The binder covers the N-terminal tip and first helix of the flagellar protein FliT from Pseudomonadota, along with a nearby loop and the helix that follows it. Effects on binding, like the structures themselves, are computed here rather than measured at the bench.

Target: MGAPQVIANYESLSALTGQMLEAAKDGEWDQLISIEQQCSELVAAMKLLDAETMLDEAANQLKKQLISKILSEDAEIRKRVQTWMSQLELSMQSNRQEQRLLHAYGA

Starting antibody Fv: VH: DVQLQESGPSLVKPSQTLSLTCSVTGDSISNNYWSWIRKFPGNRLEYMGYVLPRGTTYYNPSLKSRISITRDTSKNQYYLDLNSVTTEDTATYYCANGRLDYWGQGTLVTVSA VL: DIVLTQSPATLSVTPGNSVSLSCRASQSVRSNLHWYQQKSHESPRLLIKAATSLESGIPSRFSGSGSGTDFTLSINSVETEDFGMYFCQQDARILPTFGGGTKLEIK

Computed backbone of the complex, before any changes:
């Protein structure tokens, strides 16, 4: 597609990544997963458009700024997801300890 | 079905600001980019600028010090302000979506003393 | 900026005859060139996208060809409703631009 559409796609990805970060901060993990699916579809389209579209210098500067912001937010999202997964694993370990106690003392 | 409609004054005095509204139905203005275009007497089209999904704008360099495109997502409207107009700004002004497959009907703005 | 030069400026034709309209770009726009029709008292209408793709609802007598810098809009067997202005438009760069137009009029 054209150069304005390429930039619009990067800005949309930046908006979705920002929404993912807010969902991660709020602990809204179902919402984060839903938004991530939208991101994956958009990234696939953007890879095709990048290969076909020749950008002028002004467009390339906007693209680089948007990519930098996306990568920064993605790193923070990954960190928060890893923390959540670790806390989930600890809760599962606690459930196993409760079940062992029930096995030992139950009928 | 996307529909766009321009509104605003049909007469503006030189040195004043031309202000137009584009009302959009059938799509959210946050979903893609949206444009302002004008047609001068003599059938020359000029692409004025656009606003991106998050509100970032890009303007035609010939207008950059005079043009402002803004939006109100709660009203699903976006706006054109063109400062310090002269009679050379007399034109039919169109709003349109990014792909330019949906256009408003256009509004003639005359700049005259 | 990319300058699009359309020729001829005016083309007089008898209905039933075929015509070709030219658009030349000052630099390559690859396939990011689009054709519009504007009749009196109407808004522009997209005819051809990406140099060759006929837009939905546009009669098959319209066709587009070309890439890079030289583009052609062809109308087979012109009908009376086809008279009006025709514009090419590029979105290969951050600033889209229009050609100067060709007026198609009855001979």

H: and L: mark the binder's heavy and light chains, each numbered sequentially, and unprefixed residues belong to FliT. Each variant derives from the parent, the best design so far, and replaces it only if predicted to bind better.

## Variant 1

Entry for H:p.Tyr33Arg/L:p.Ala92Leu. Predicted verdict: greatly impaired binder. In the parent, H:Tyr33 of CDR-H1 rests against Pro4, Gln5 and Ala8, while L:Ala92 of CDR-L3 grazes Ala3 and Met54. The variant cannot be placed reliably. Trading an aromatic face for a flexible, charged side chain may be costly, but neither mutation is isolated.

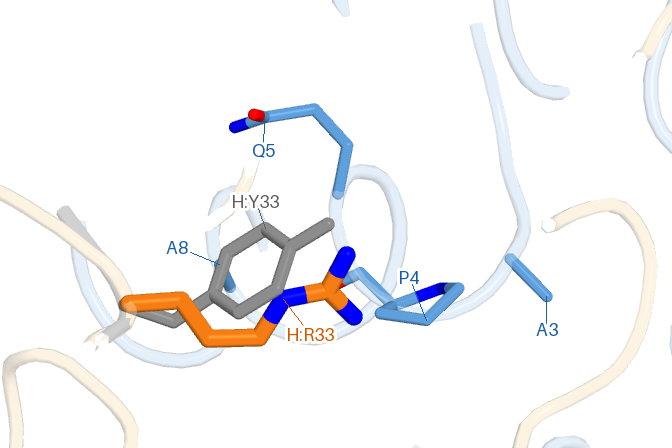
H:p.Tyr33Arg overlaid on the parent's pose near Pro4, Gln5 and Ala8, with the old side chain gray, the new one orange and target residues blue. These views use one predicted model apiece and draw its polar contacts as dashes; some don't hold up in repeat predictions, and the text doesn't count them.

## Variant 2

H:p.Tyr33Gly/H:p.Gly55Asn is assessed here, and its predicted binding is far weaker than the parent's. Glycine removes the ring covering Pro4, Gln5 and Ala8, and asparagine adds a side chain to CDR-H2 near Glu11. No dependable pose emerges. Lost packing is a plausible cause, though either mutation could contribute.

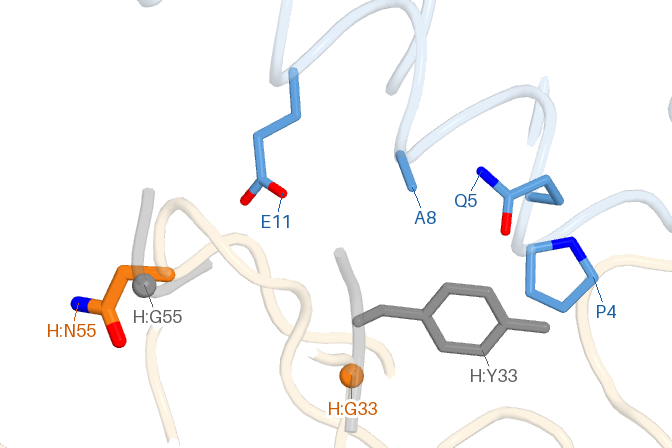
H:p.Tyr33Gly/H:p.Gly55Asn with Pro4, Gln5, Ala8 and Glu11.

## Variant 3

Grafting H:p.Leu52Ser/L:p.Ile94Leu onto the parent greatly loosens its predicted grip. H:Leu52 of CDR-H2 spans Ile7, Ala8 and Glu11 in the parent, and L:Ile94 of CDR-L3 lies against Asp56, Ala58 and Ala59. Small, polar serine probably cannot cover leucine's patch, but the variant's placement is uncertain and the mutations are confounded.

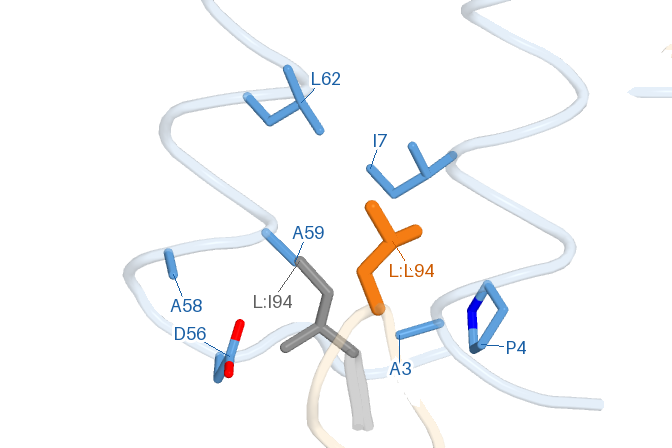
L:p.Ile94Leu near Asp56, Ala58 and Ala59.

## Variant 4

Next to the parent, H:p.Tyr33Val is predicted to bind far worse. Valine only brushes Pro4, Gln5 and Ala8, where tyrosine sits snugly. This single mutation suggests that hydrophobicity is insufficient without the ring's reach and breadth.

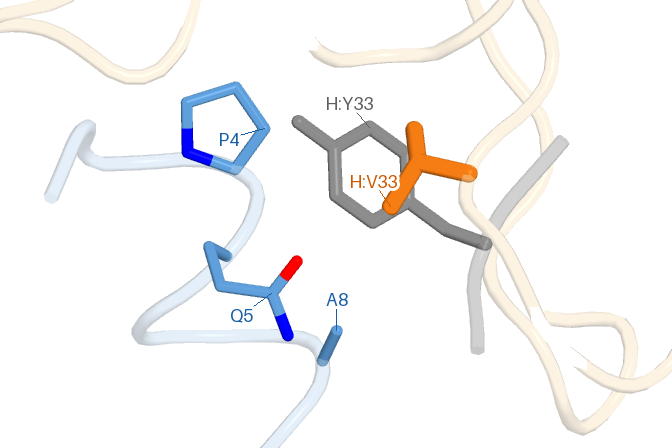
H:p.Tyr33Val beside Pro4, Gln5 and Ala8.

## Variant 5

With H:p.Gly55Ala, modelled association is about on par with the parent's. Both residues merely skim Glu11, so the added methyl appears tolerated but idle. The parent keeps glycine.

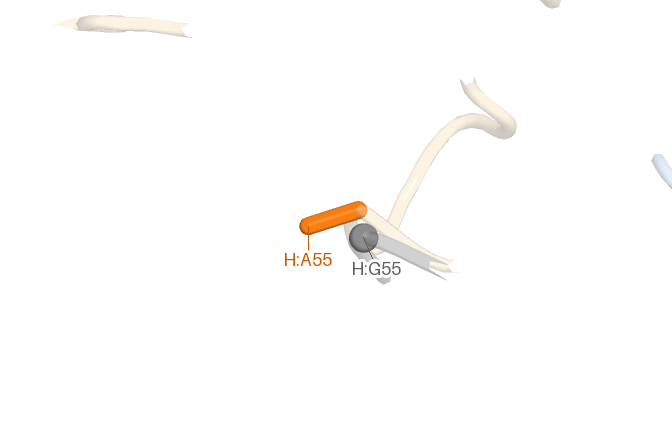
H:p.Gly55Ala, with no target residue close enough to draw.

## Variant 6

Variant H:p.Leu52Ile -> large predicted affinity loss. Leucine's fit against Ile7, Ala8 and Glu11 gives way to an unreliable pose. Isoleucine has the same volume but branches nearer the backbone, which points to shape as the constraint.

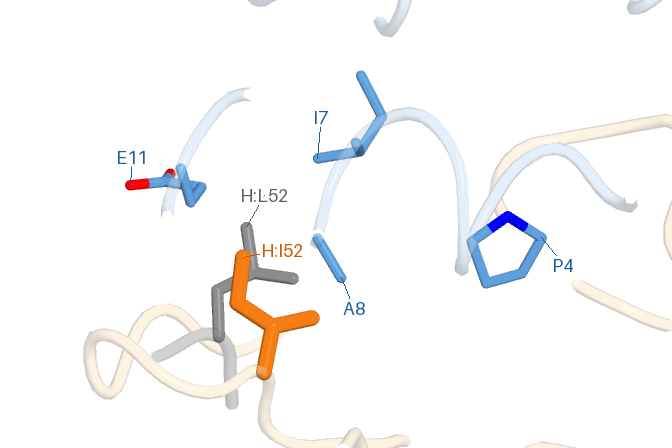
H:p.Leu52Ile with Ile7, Ala8 and Glu11.

## Variant 7

Entry for L:p.Ala92Asp. Predicted verdict: roughly equivalent binder. Glancing contacts shift from Ala3 and Met54 to Ala3 and Asp56. In CDR-L1, L:Arg30 and L:Asn32 gain hydrogen bonds to the backbones of Met54 and Met1, respectively. These bring no evident net benefit, and the mutation is dropped.

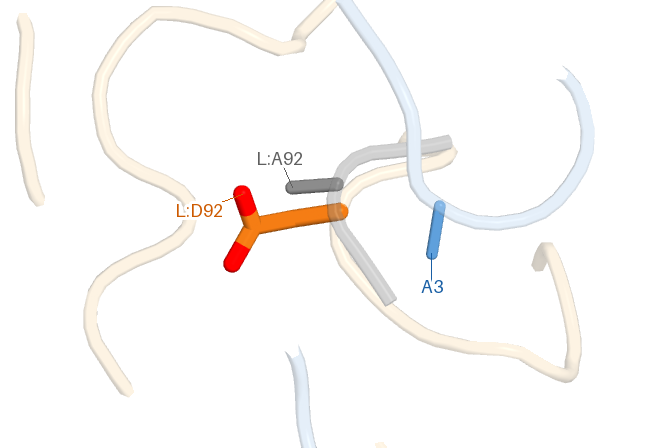
L:p.Ala92Asp next to Ala3.

## Variant 8

Under assessment is L:p.Asp91Tyr, whose computed binding is weaker than the parent's. Both residues at this CDR-L3 position press against Gly2 and share a backbone-to-backbone hydrogen bond with Ala3. The contacts do not explain the loss.

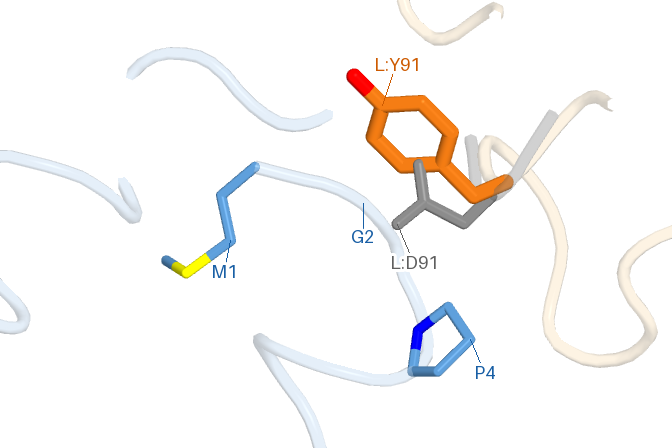
L:p.Asp91Tyr near Met1, Gly2 and Pro4.

## Variant 9

Introducing H:p.Leu52Ser/L:p.Ala92Phe sharply loosens the parent's modelled grip. Serine withdraws nonpolar bulk from Ile7, Ala8 and Glu11, while phenylalanine adds it near Ala3 and Met54. No trustworthy complex results. Both serine-bearing variants fare badly, which casts suspicion on serine without isolating it.

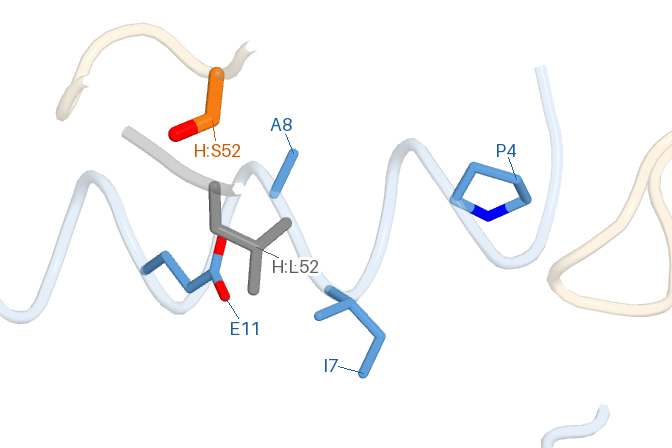
H:p.Leu52Ser with Ile7, Ala8 and Glu11.

## Variant 10

Compared with the parent, H:p.Leu52Val/L:p.Pro96Val is expected to bind worse. The shorter H:Val52 keeps Ala8 and Glu11 but loses Ile7, and L:Val96 in CDR-L3 only grazes Pro4, against which proline nestles.

Nearby, H:Pro53 releases Ala8, and H:Arg54 loses its packing and backbone hydrogen bond with Glu11. New contacts from H:Thr56 to Glu11 and L:Ile94 to Ile7 apparently fail to compensate. Either mutation may be responsible.

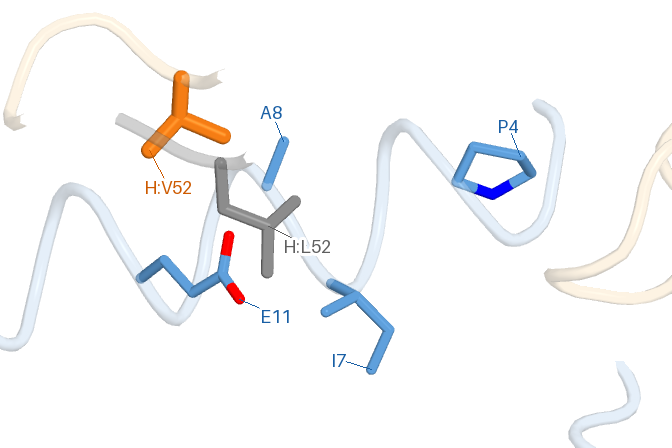
H:p.Leu52Val beside Pro4, Ile7, Ala8 and Glu11.

## Variant 11

For the binder carrying H:p.Leu52Thr, predicted association is disfavored relative to the parent. Threonine touches and hydrogen-bonds to Glu11 but gives up Ile7 and Ala8. Backbone hydrogen bonds from H:Thr56 to Glu11 and L:Ile94 to Asp56 also disappear, as does L:Arg93 packing against Asp56. A polar bond seems a poor exchange for leucine's nonpolar coverage.

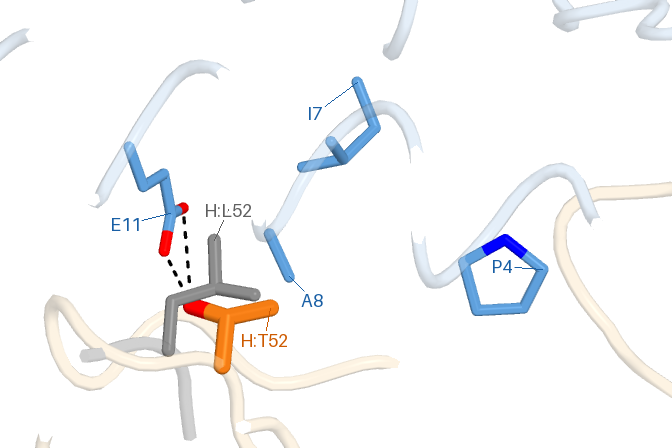
H:p.Leu52Thr near Ile7, Ala8 and Glu11.

## Variant 12

Variant L:p.Pro96Leu -> large predicted affinity loss. The parent's proline meets Pro4, whereas the variant has no convincing placement. Proline may supply both a compact contact surface and a backbone restraint that shapes CDR-L3.

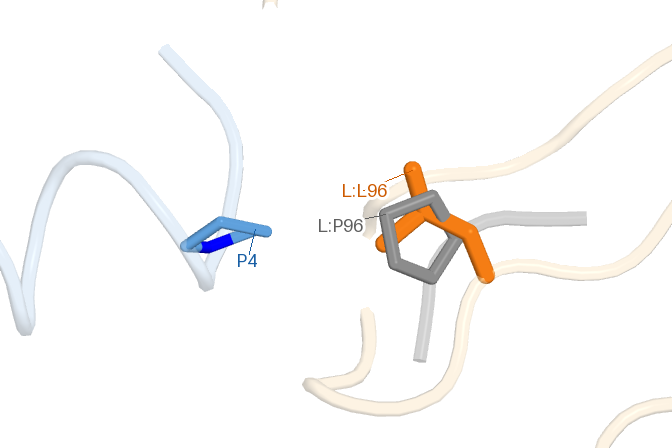
L:p.Pro96Leu beside Pro4.

## Variant 13

Entry for H:p.Tyr50Thr/H:p.Arg54Ile. Predicted verdict: severely impaired binder. In the parent's CDR-H2, H:Tyr50 leans on Pro4. H:Arg54 lies along Glu11 and Ala15, with a hydrogen bond to Ser14 and a backbone one to Glu11.

The mutations remove a positive charge near Lys69, potentially helpful, but also an aromatic ring and arginine's reach. The resulting pose is too uncertain to read, and their effects remain unseparated.

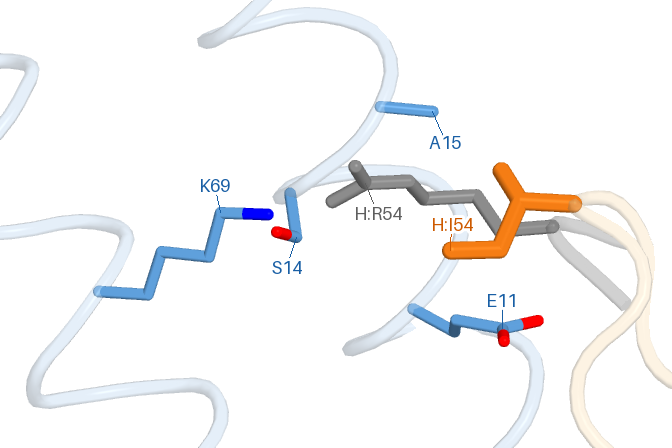
H:p.Arg54Ile overlaid on the parent's pose with Glu11, Ser14, Ala15 and Lys69.

## Variant 14

L:p.Asn32Ser is assessed here, and its predicted binding roughly matches the parent's. Either residue lightly touches Met1 and Gly2. The backbone hydrogen bonds from H:Thr56 to Glu11 and L:Ile94 to Asp56 vanish, along with L:Ile94 packing against Ala58, suggesting that these are dispensable. Asparagine stays.

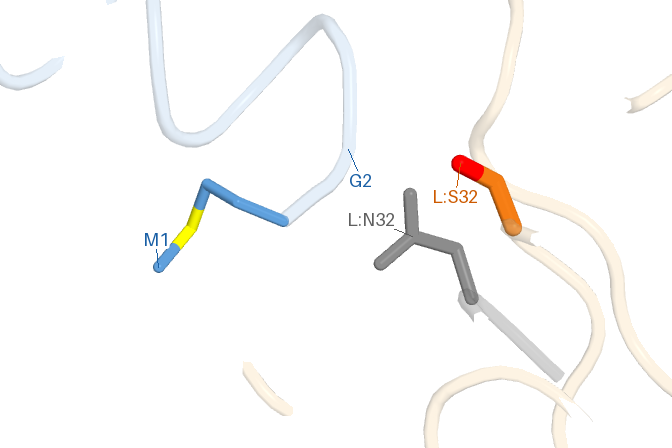
L:p.Asn32Ser with Met1 and Gly2.

## Variant 15

Grafting L:p.Ile94Leu onto the parent improves its predicted grip. Leucine retains Ala58 and Ala59 but loses isoleucine's packing and backbone hydrogen bond with Asp56, and H:Thr56 loses its backbone bond to Glu11. Leucine may suit the small alanine side chains better, though the contacts alone do not explain the gain.

The mutation is carried forward. Its benefit here further implicates H:p.Leu52Ser in variant 3.

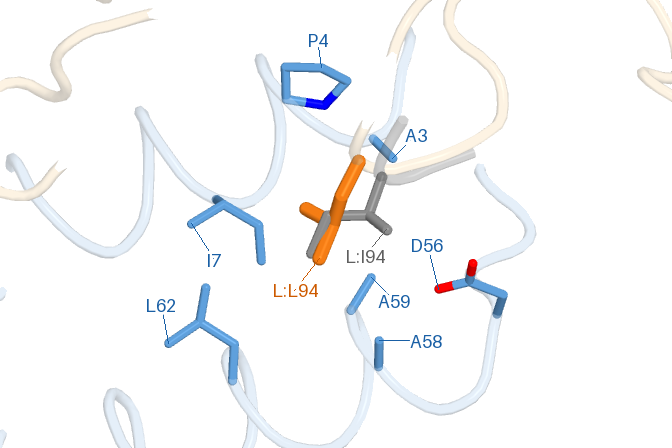
L:p.Ile94Leu with Asp56, Ala58, Ala59 and Leu62.

## Variant 16

Next to the new parent, H:p.Gly55Asn/L:p.Arg30Gly is predicted to bind better. H:Asn55 skims Glu11 as glycine does. L:Arg30 rests on Met54 in the parent, whereas L:Gly30 makes no stable contact.

Elsewhere, H:Thr56 settles against Glu11, and H:Arg54 trades its packing and hydrogen bond at Ser14 for contact with Leu66, no longer sitting close to Lys69. Reduced charge repulsion could explain the gain, but neither mutation can be credited alone. Both are kept, and the tolerance of H:Asn55 points to tyrosine loss as the problem in variant 2.

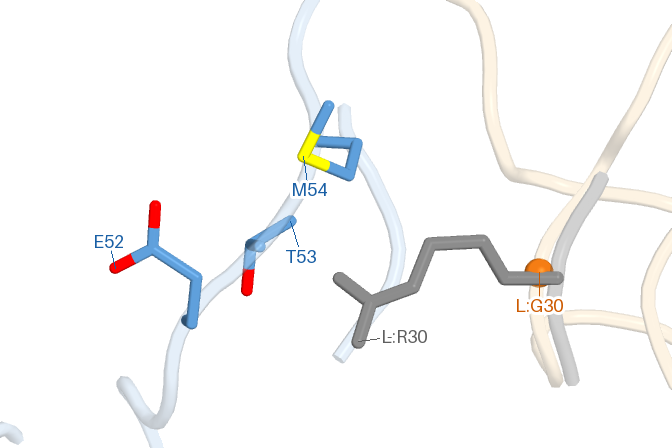
L:p.Arg30Gly near Glu52, Thr53 and Met54.

## Resulting design

The overall best is variant 16, H:p.Gly55Asn/L:p.Arg30Gly/L:p.Ile94Leu relative to the start. It is predicted to bind far better than the starting design, with moderate confidence in its modelled interface.

Sequence: VH: DVQLQESGPSLVKPSQTLSLTCSVTGDSISNNYWSWIRKFPGNRLEYMGYVLPRNTTYYNPSLKSRISITRDTSKNQYYLDLNSVTTEDTATYYCANGRLDYWGQGTLVTVSA VL: DIVLTQSPATLSVTPGNSVSLSCRASQSVGSNLHWYQQKSHESPRLLIKAATSLESGIPSRFSGSGSGTDFTLSINSVETEDFGMYFCQQDARLLPTFGGGTKLEIK

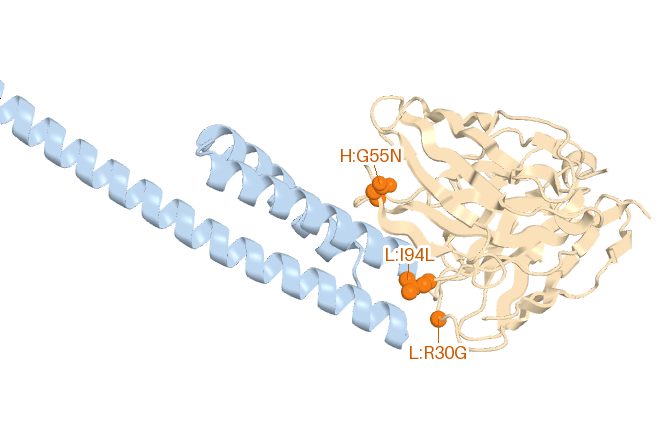
The final complex, with FliT pale blue, the binder pale orange and side chains that differ from the start as orange spheres.

## What FliT wants from a binder

The predictions favor closely fitted, largely nonpolar coverage of the first helix: a broad aromatic ring at H:Tyr33, leucine at H:Leu52 and compact proline at L:Pro96. H:Tyr50 also covers Pro4, although its contribution is never isolated. At Ala58 and Ala59, L:Leu94 is preferred to isoleucine.

Hydrogen bonds surround this core, from H:Asn32 to Gln5, H:Arg54 and H:Thr56 to Glu11, and the L:Asp91 backbone to Ala3. The margins allow more freedom: H:55, L:32 and L:92 tolerate modest substitutions, and H:Asn55 with L:Gly30 is favored as a pair.

The predictions argue against shrinking H:Tyr33, placing polar or beta-branched residues at H:52, replacing L:Pro96 or putting tyrosine at L:91. On this surface, they favor preserving side-chain fit over simply adding hydrogen bonds.